# Side-chain swaps in a minibinder for an IclR family regulator

The starting design is a 64-residue minibinder that lays two helices and a strand against an IclR family transcriptional regulator from Actinacidiphila glaucinigra. Nothing here is measured; all structures and binding effects are computational predictions.

Target sequence: MHLAVVDGADTVFLEKLTGRCSTRITSRAGGRLPAHCTATGKALLAHRTPPGLAAVLGLGLRRRTPRTIVVPRLLLQDLVRTRARGYAVNWEEAEVGVSAVAAPSTGRGSARAAPVAAVSVTGATRGLRPDHVAPVVCAAARALSHELARP

Starting design: MSIRESIDFALKIASSGGGVSEEDRRRYAEHQRQLKRFAVRLFRKFGIRPSKKYSIDLALEKPQ

Structure prediction before any mutation:
């Protein structure tokens, strides 16, 4: 189980703060993937404002595998599909043989507001059926949204 | 301690430029553990368990 932050154009995996010299979250240097190739990153990017998404495109879409989406128009098309179906799929786009499904969660005051989180399942591509896993991932994301909406 | 409070705290710490107090560091570790436990419970409720074959991720959107 991993906790991450999507910060600008990156999915940054967090380590716990140490009691030594860490006065902030410092995992950016060691546990970072481009947001456009992670399922949680794409689930959140699909709901970014146009300026926010343009900023990601302006930094360039780094290739991680032969399946990474590195053409801006193709990424935008993938994000449109992600928004329409309610979940993102990373199909070996960050690591060969590894795929993931993610869905976004809204926070309190959920009027079409951008999501504040995303949850995902990641595993070996051979053992991951997105059409079977997506309903479960979406249900988990909705349950998180309901939890976040509680007073 | 609610999940929303834990998310807000984690994002506050992630946005900090430095100067995190020792108390805030301890609180962050607790919030982080709470978020991880909650995510595991969510997926188990819907039939997916963390294992060596599956990883569960929770990602937070950092405000601009």
């Amino acid at each position: 189980m991993h906790l991450a932050v999507v910060d600008g154009a990156d999915t940054v995996f967090l380590e716990k703060l140490t009691g030594r010299c860490s006065t902030r979250i410092t995992s950016r240097a060691g546990g970072r993937l481009p947001a456009h190739c992670t399922a949680t990153g794409k689930a959140l990017l699909a709901h970014r404002t146009p300026p926010g998404l343009a900023a990601v495109l302006g930094l360039g879409l780094r290739r991680r595998t032969p399946r990474t989406i590195v053409v801006p128009r193709l990424l935008l098309q993938d994000l449109v599909r992600t928004r329409a179906r309610g979940y993102a799929v990373n199909w070996e786009e960050a690591e060969v043989g590894v795929s993931a499904v993610a869905a976004p969660s809204t926070g309190r005051g959920s009027a079409r507001a951008a999501p504040v989180a995303a949850v995902s399942v990641t595993g070996a591509t051979r053992g991951l059926r997105p059409d079977h896993v997506a309903p479960v991932v979406c249900a988990a994301a909705r349950a998180l949204s309901h939890e976040l909406a509680r007073p | 301690m609610s999940i929303r409070e834990s998310i807000d705290f984690a994002l506050k710490i992630a946005s900090s430029g430095g100067g995190v107090s020792e108390e805030d560091r301890r609180r962050y570790a607790e919030h982080q553990r709470q978020l991880k436990r909650f995510a595991v419970r969510l997926f188990r409720k819907f039939g997916i368990r963390p294992s060596k074959k599956y990883s569960i991720d929770l990602a937070l959107e950092k405000p601009q």

The binder's strand, Ser55 to Glu61, forms backbone hydrogen bonds with target His2 to Val6 along one edge and Val116 to Thr122 along the other. Its second helix covers a largely nonpolar surface including target Met1, Val121, Ala140 and Leu144, while its first reaches target Val5, Glu147 and Leu148.

Every swap is in the binder. Each trial is built on and compared with the current lead, the best design up to that point.

## The helices and the strand's far end

Is the p.Tyr28Asn variant predicted to enhance binding? Yes, it is, and it becomes the current lead. In the second helix, Tyr28 rests against target Leu17, whereas the smaller, polar asparagine makes no lasting target contact. Elsewhere, binder Asp57 gains a hydrogen bond to target Thr122. The local contacts do not explain the improvement.

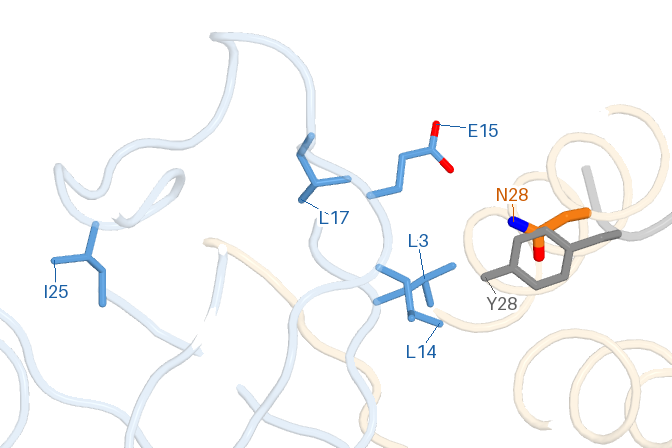
The p.Tyr28Asn swap, with the old side chain gray, the new one orange, and target residues including Leu14, Glu15 and Leu17 blue. Only one of the repeated predictions is pictured each time, with dashes for its possible hydrogen bonds; some don't hold up in repeat predictions, and the text doesn't count them.

Does p.Leu60Tyr leave predicted binding unchanged? No, it goes down sharply. Either residue at this strand position keeps the backbone hydrogen bonds to target Ala4 and Val6, and tyrosine adds packing against target Leu3 and Ala117. However, binder Leu42, Ile48 and Glu61 lose contact with target Leu144, Val121 and Leu44, respectively. The larger ring may fit only by shifting the binder.

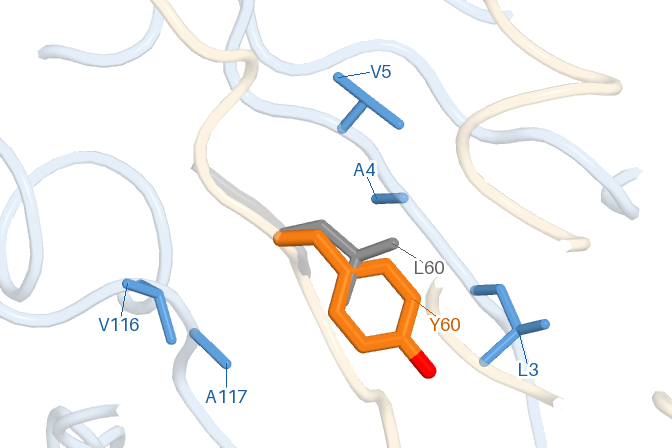
The p.Leu60Tyr swap beside target Leu3, Ala4 and Ala117.

In which direction does p.Leu11Met push modelled binding? Downward. Both side chains reach from the first helix to target Val5, so the contacts offer no explanation. Possibly the flexible methionine steadies this spot less well than branched leucine.

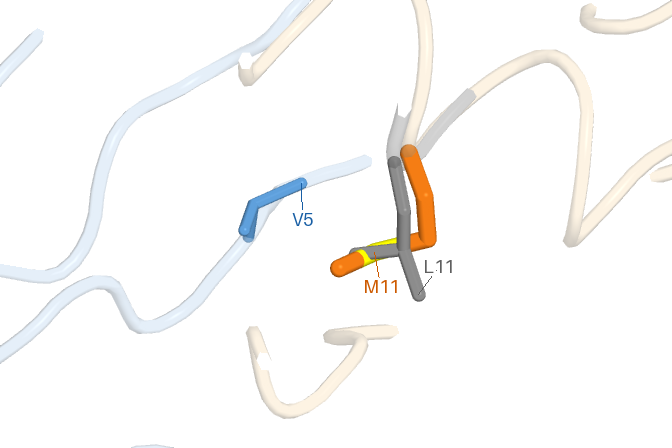
The p.Leu11Met swap next to target Val5.

Is p.Glu61Val expected to enhance binding? No, it greatly reduces predicted binding. At the strand's end, valine preserves glutamate's contacts with target Leu44 and Val116, including the backbone hydrogen bond to Val116. Being uncharged, it cannot keep the salt bridge to target Arg48. That loss probably outweighs a new contact between binder Phe46 and target Val136.

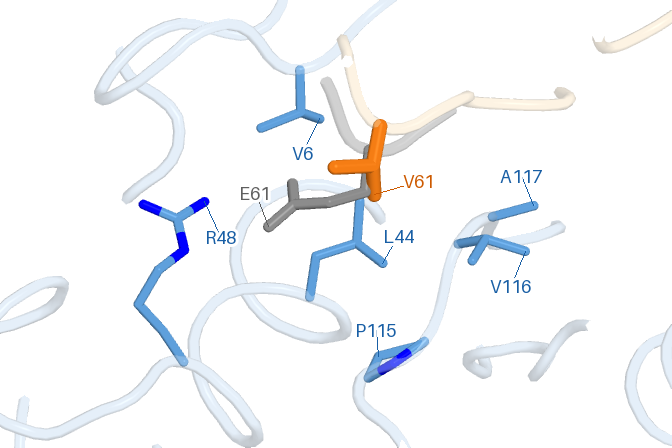
The p.Glu61Val swap with target Leu44, Arg48 and Val116.

## The nonpolar face of the second helix and strand

Do p.Gln32Arg, p.Phe43Met and p.Leu58Phe together leave computed binding unchanged? No, it falls steeply. In the second helix, Arg32 trades glutamine's contact with target Leu3 for a salt bridge to Glu15. Met43 keeps none of phenylalanine's hold on target Val119, Ser120, Val121, Val137 and Ala140. On the strand, Phe58 retains its backbone pairing but leans on target Val119 instead of Leu3.

Binder Ala14 also gains target Leu14, while binder Leu42 loses target Leu144. Emptying the site that Phe43 fills is a plausible cause of the drop, but this trial cannot separate the swaps.

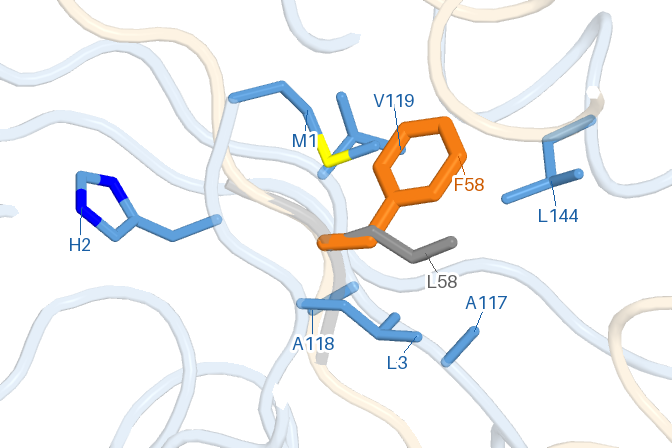
The p.Leu58Phe swap among target His2, Leu3, Val119 and Leu144.

In which direction does p.Leu42His push predicted binding? Far downward. Leu42, in the second helix, lies against target Ala143 and Leu144; histidine meets Ala140 and Ala143 instead. Binder Phe46 loses both of those alanines, although it and binder Phe43 gain target Val136. A flat, polar ring probably suits this hydrophobic patch poorly and displaces its neighbours.

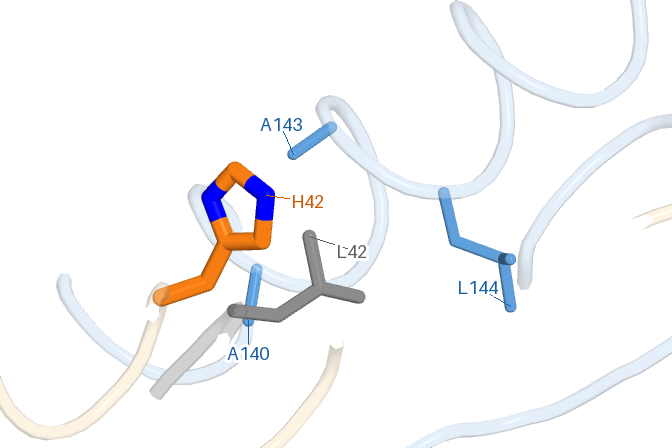
The p.Leu42His swap facing target Ala140, Ala143 and Leu144.

Does the p.Ile56Phe variant enhance modelled binding? No, it reduces it. The strand keeps its backbone hydrogen bond to target His2, but the side chain's partner changes from target Met1 to Val121. Binder Ile48 loses that same valine, which suggests competition for space. Binder Leu42 also loses target Ala143, and binder Asp57 its hydrogen bond to target Thr122.

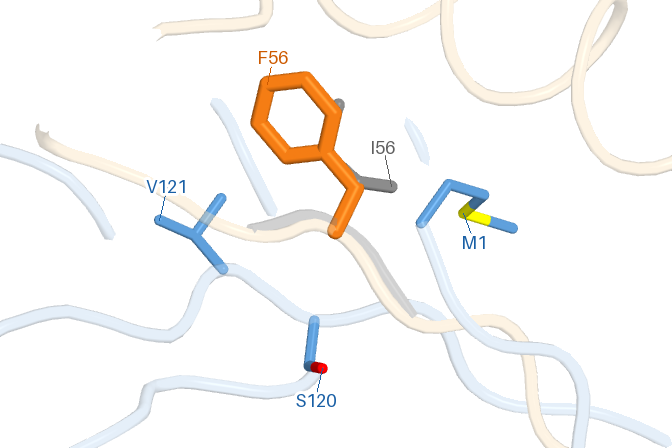
The p.Ile56Phe swap with target Met1, Ser120 and Val121.

## The loops flanking the strand

Does p.Lys62Arg leave predicted binding unchanged? No, it goes down. In the loop after the strand, arginine preserves lysine's salt bridge to target Asp7 and backbone hydrogen bond to Val6, but no longer touches target Val5. Since the charge is the same, the difference may lie in how arginine's broader tip fits.

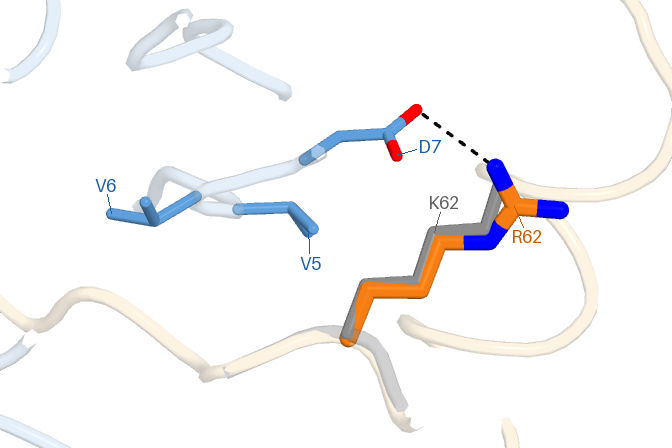
The p.Lys62Arg swap beside target Val5, Val6 and Asp7.

Which way does p.Lys52Arg push computed binding? Nowhere; it stays about the same, and the current lead keeps its lysine. In this loop before the strand, neither residue settles against the target, so exchanging one positive side chain for another presumably has little to disturb.

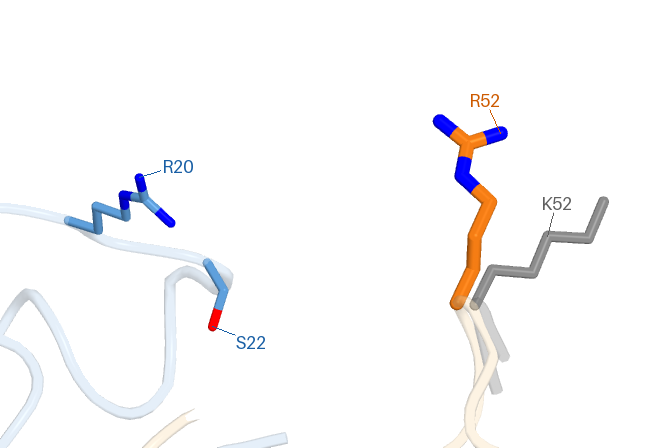
The p.Lys52Arg swap, shown with target Arg20 and Ser22.

## Around the target's N-terminal strand

Is p.Lys36Asn predicted to enhance binding? No, it is expected to reduce it. In the current lead, Lys36 of the second helix touches target Met1 and forms a salt bridge with Glu15. The shorter, neutral asparagine stays against Met1 and hydrogen-bonds to its backbone, while binder Phe46 gains target Val136. These additions apparently do not repay the lost salt bridge.

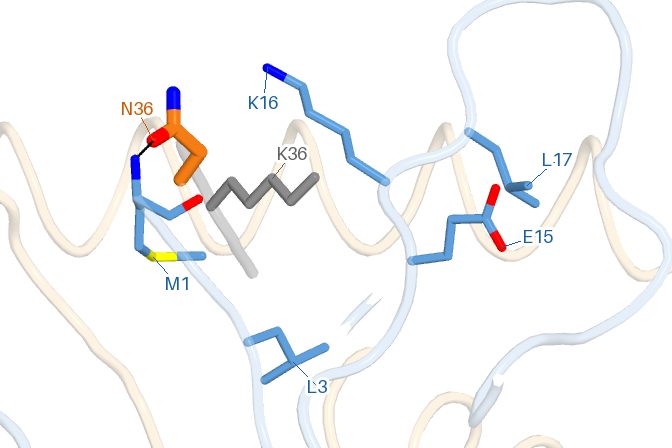
The p.Lys36Asn swap near target Met1, Leu3 and Glu15.

Does p.Ala59Thr leave modelled binding unchanged? No, it declines. Ala59, on the strand, nestles against target Ala4 and Thr40 and pairs with the backbone of Ala118. Threonine keeps all this, adding contact with target Val5 and a hydrogen bond to Thr40. Yet binder Lys62 loses its backbone hydrogen bond to target Val6, so the extra bulk may loosen the pairing further along.

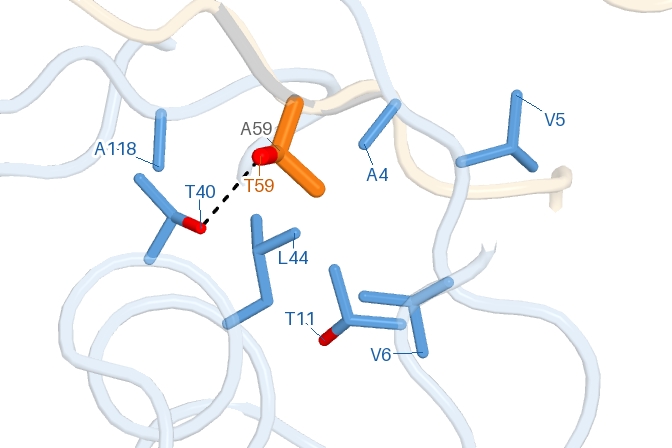
The p.Ala59Thr swap among target Ala4, Val5, Thr40 and Ala118.

In which direction do p.Gln32Met, p.Phe38Val and p.Phe43Trp together push predicted binding? Steeply downward. In the current lead's second helix, Gln32 touches target Leu3, Phe38 covers target Leu144 and Glu147, and Phe43 fills the site around target Val119, Val121 and Val137. The variant cannot be placed reliably on the target, so its contacts are unknown. Shrinking one aromatic side chain while enlarging another may spoil the fit, but no single swap can be blamed.

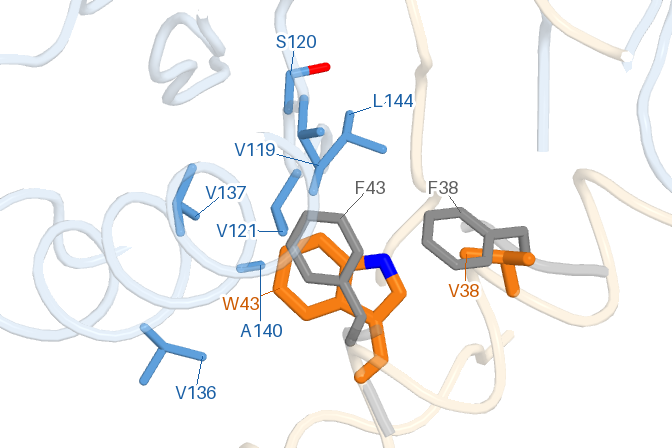
The p.Phe43Trp and p.Phe38Val swaps with target Val119, Val121, Val137, Ala140 and Leu144.

Does the p.Leu35Phe variant enhance computed binding? No, it reduces it greatly. Leu35, in the second helix, sits against target Leu3. Phenylalanine keeps that contact and also reaches target Met1, while binder Gln32 loses touch with Leu3. Crowding is a possible cause, though these modest changes do not account for so large a drop.

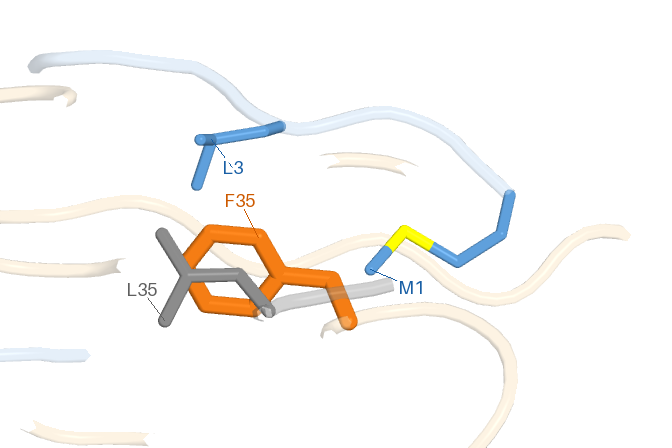
The p.Leu35Phe swap against target Met1 and Leu3.

Does p.Lys62Leu leave predicted binding unchanged? No, it goes up, and this swap joins p.Tyr28Asn in the current lead. Leucine gives up the loop's salt bridge to target Asp7, but still rests against target Val5 and Asp7 and keeps the backbone hydrogen bond to Val6. Elsewhere, binder Phe46 gains target Val136, and binder Asp57 loses its hydrogen bond to target Thr122. Since arginine keeps the salt bridge and fares worse than lysine, nonpolar fit seems to matter more here than charge.

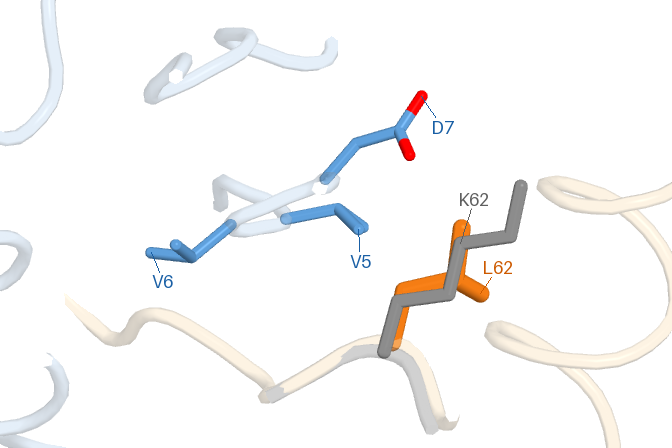
The p.Lys62Leu swap alongside target Val5, Val6 and Asp7.

In which direction do p.Ala39Val, p.Lys53Ser and p.Asp57Ser together push modelled binding? Upward, and all three enter the current lead. In the second helix, Val39 meets target Met1 as alanine does, but offers more nonpolar surface. Loop residue 53 only grazes target Thr122, Gly123 and Ala124 in either form, and Ser57 preserves the strand's backbone hydrogen bond to target Ser120.

Binder Leu35, Phe43 and Phe46 lose contact with target Leu3, Ser120 and Val136, respectively. Snugger packing on Met1 might help, but the contacts do not explain the gain, and the credit belongs to the combination.

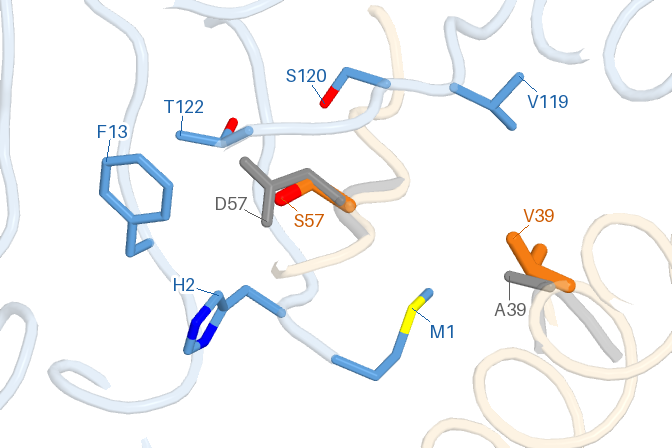
The p.Asp57Ser and p.Ala39Val swaps with target Met1, His2, Ser120 and Thr122.

Is p.Val39Phe expected to enhance binding? No, predicted binding falls, and valine stays. From the second helix, valine touches only target Met1, whereas phenylalanine also reaches Val119 and Leu144. Binder Ile13, Ala14 and Ile48 gain target Leu14, Val5 and Val133, respectively, but binder Val40, Leu42 and Ile48 lose target Met1, Leu144 and Val121. The ring appears to win its contacts at its neighbours' expense.

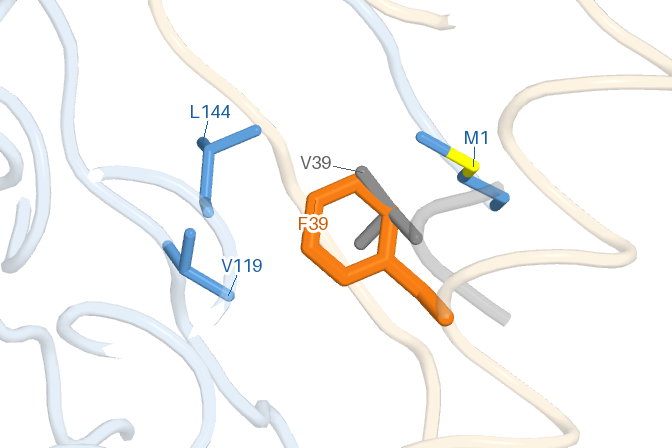
The p.Val39Phe swap among target Met1, Val119 and Leu144.

## The whole interface

The best design overall carries p.Tyr28Asn, p.Ala39Val, p.Lys53Ser, p.Asp57Ser and p.Lys62Leu. It is predicted to bind far better than the starting design, and its interface is modelled with confidence.

Final design: MSIRESIDFALKIASSGGGVSEEDRRRNAEHQRQLKRFVVRLFRKFGIRPSKSYSISLALELPQ

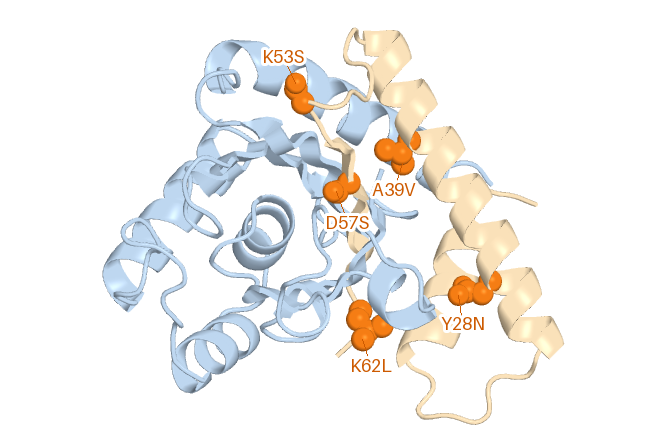
The final complex, with the target pale blue, the binder pale orange, and side chains that differ from the start as orange spheres.

The predictions favor a binder whose strand pairs with the target's backbone along both edges. On that strand they favor aliphatic Ile56 and Leu60, a small Ala59, and a negatively charged Glu61 facing target Arg48. Just beyond it, at binder position 62, leucine does better than either lysine or arginine.

On the second helix, they favor leucines at 35 and 42, lysine at 36, and a compact nonpolar residue at 39. Binder Phe38, Phe43 and Phe46 cover the target's hydrophobic surface, and Leu58 adds packing from the strand, although none is tested alone. Binder position 28 does better with asparagine than tyrosine, and positions 53 and 57 accept serine alongside Val39.

The predictions argue against aromatic rings at binder positions 35, 39, 56 and 60, histidine at 42, methionine at 11, and giving up the charges at 36 and 61. A larger side chain often adds contacts of its own while costing the binder others, so the fit of its neighbours deserves as much attention as the swap itself.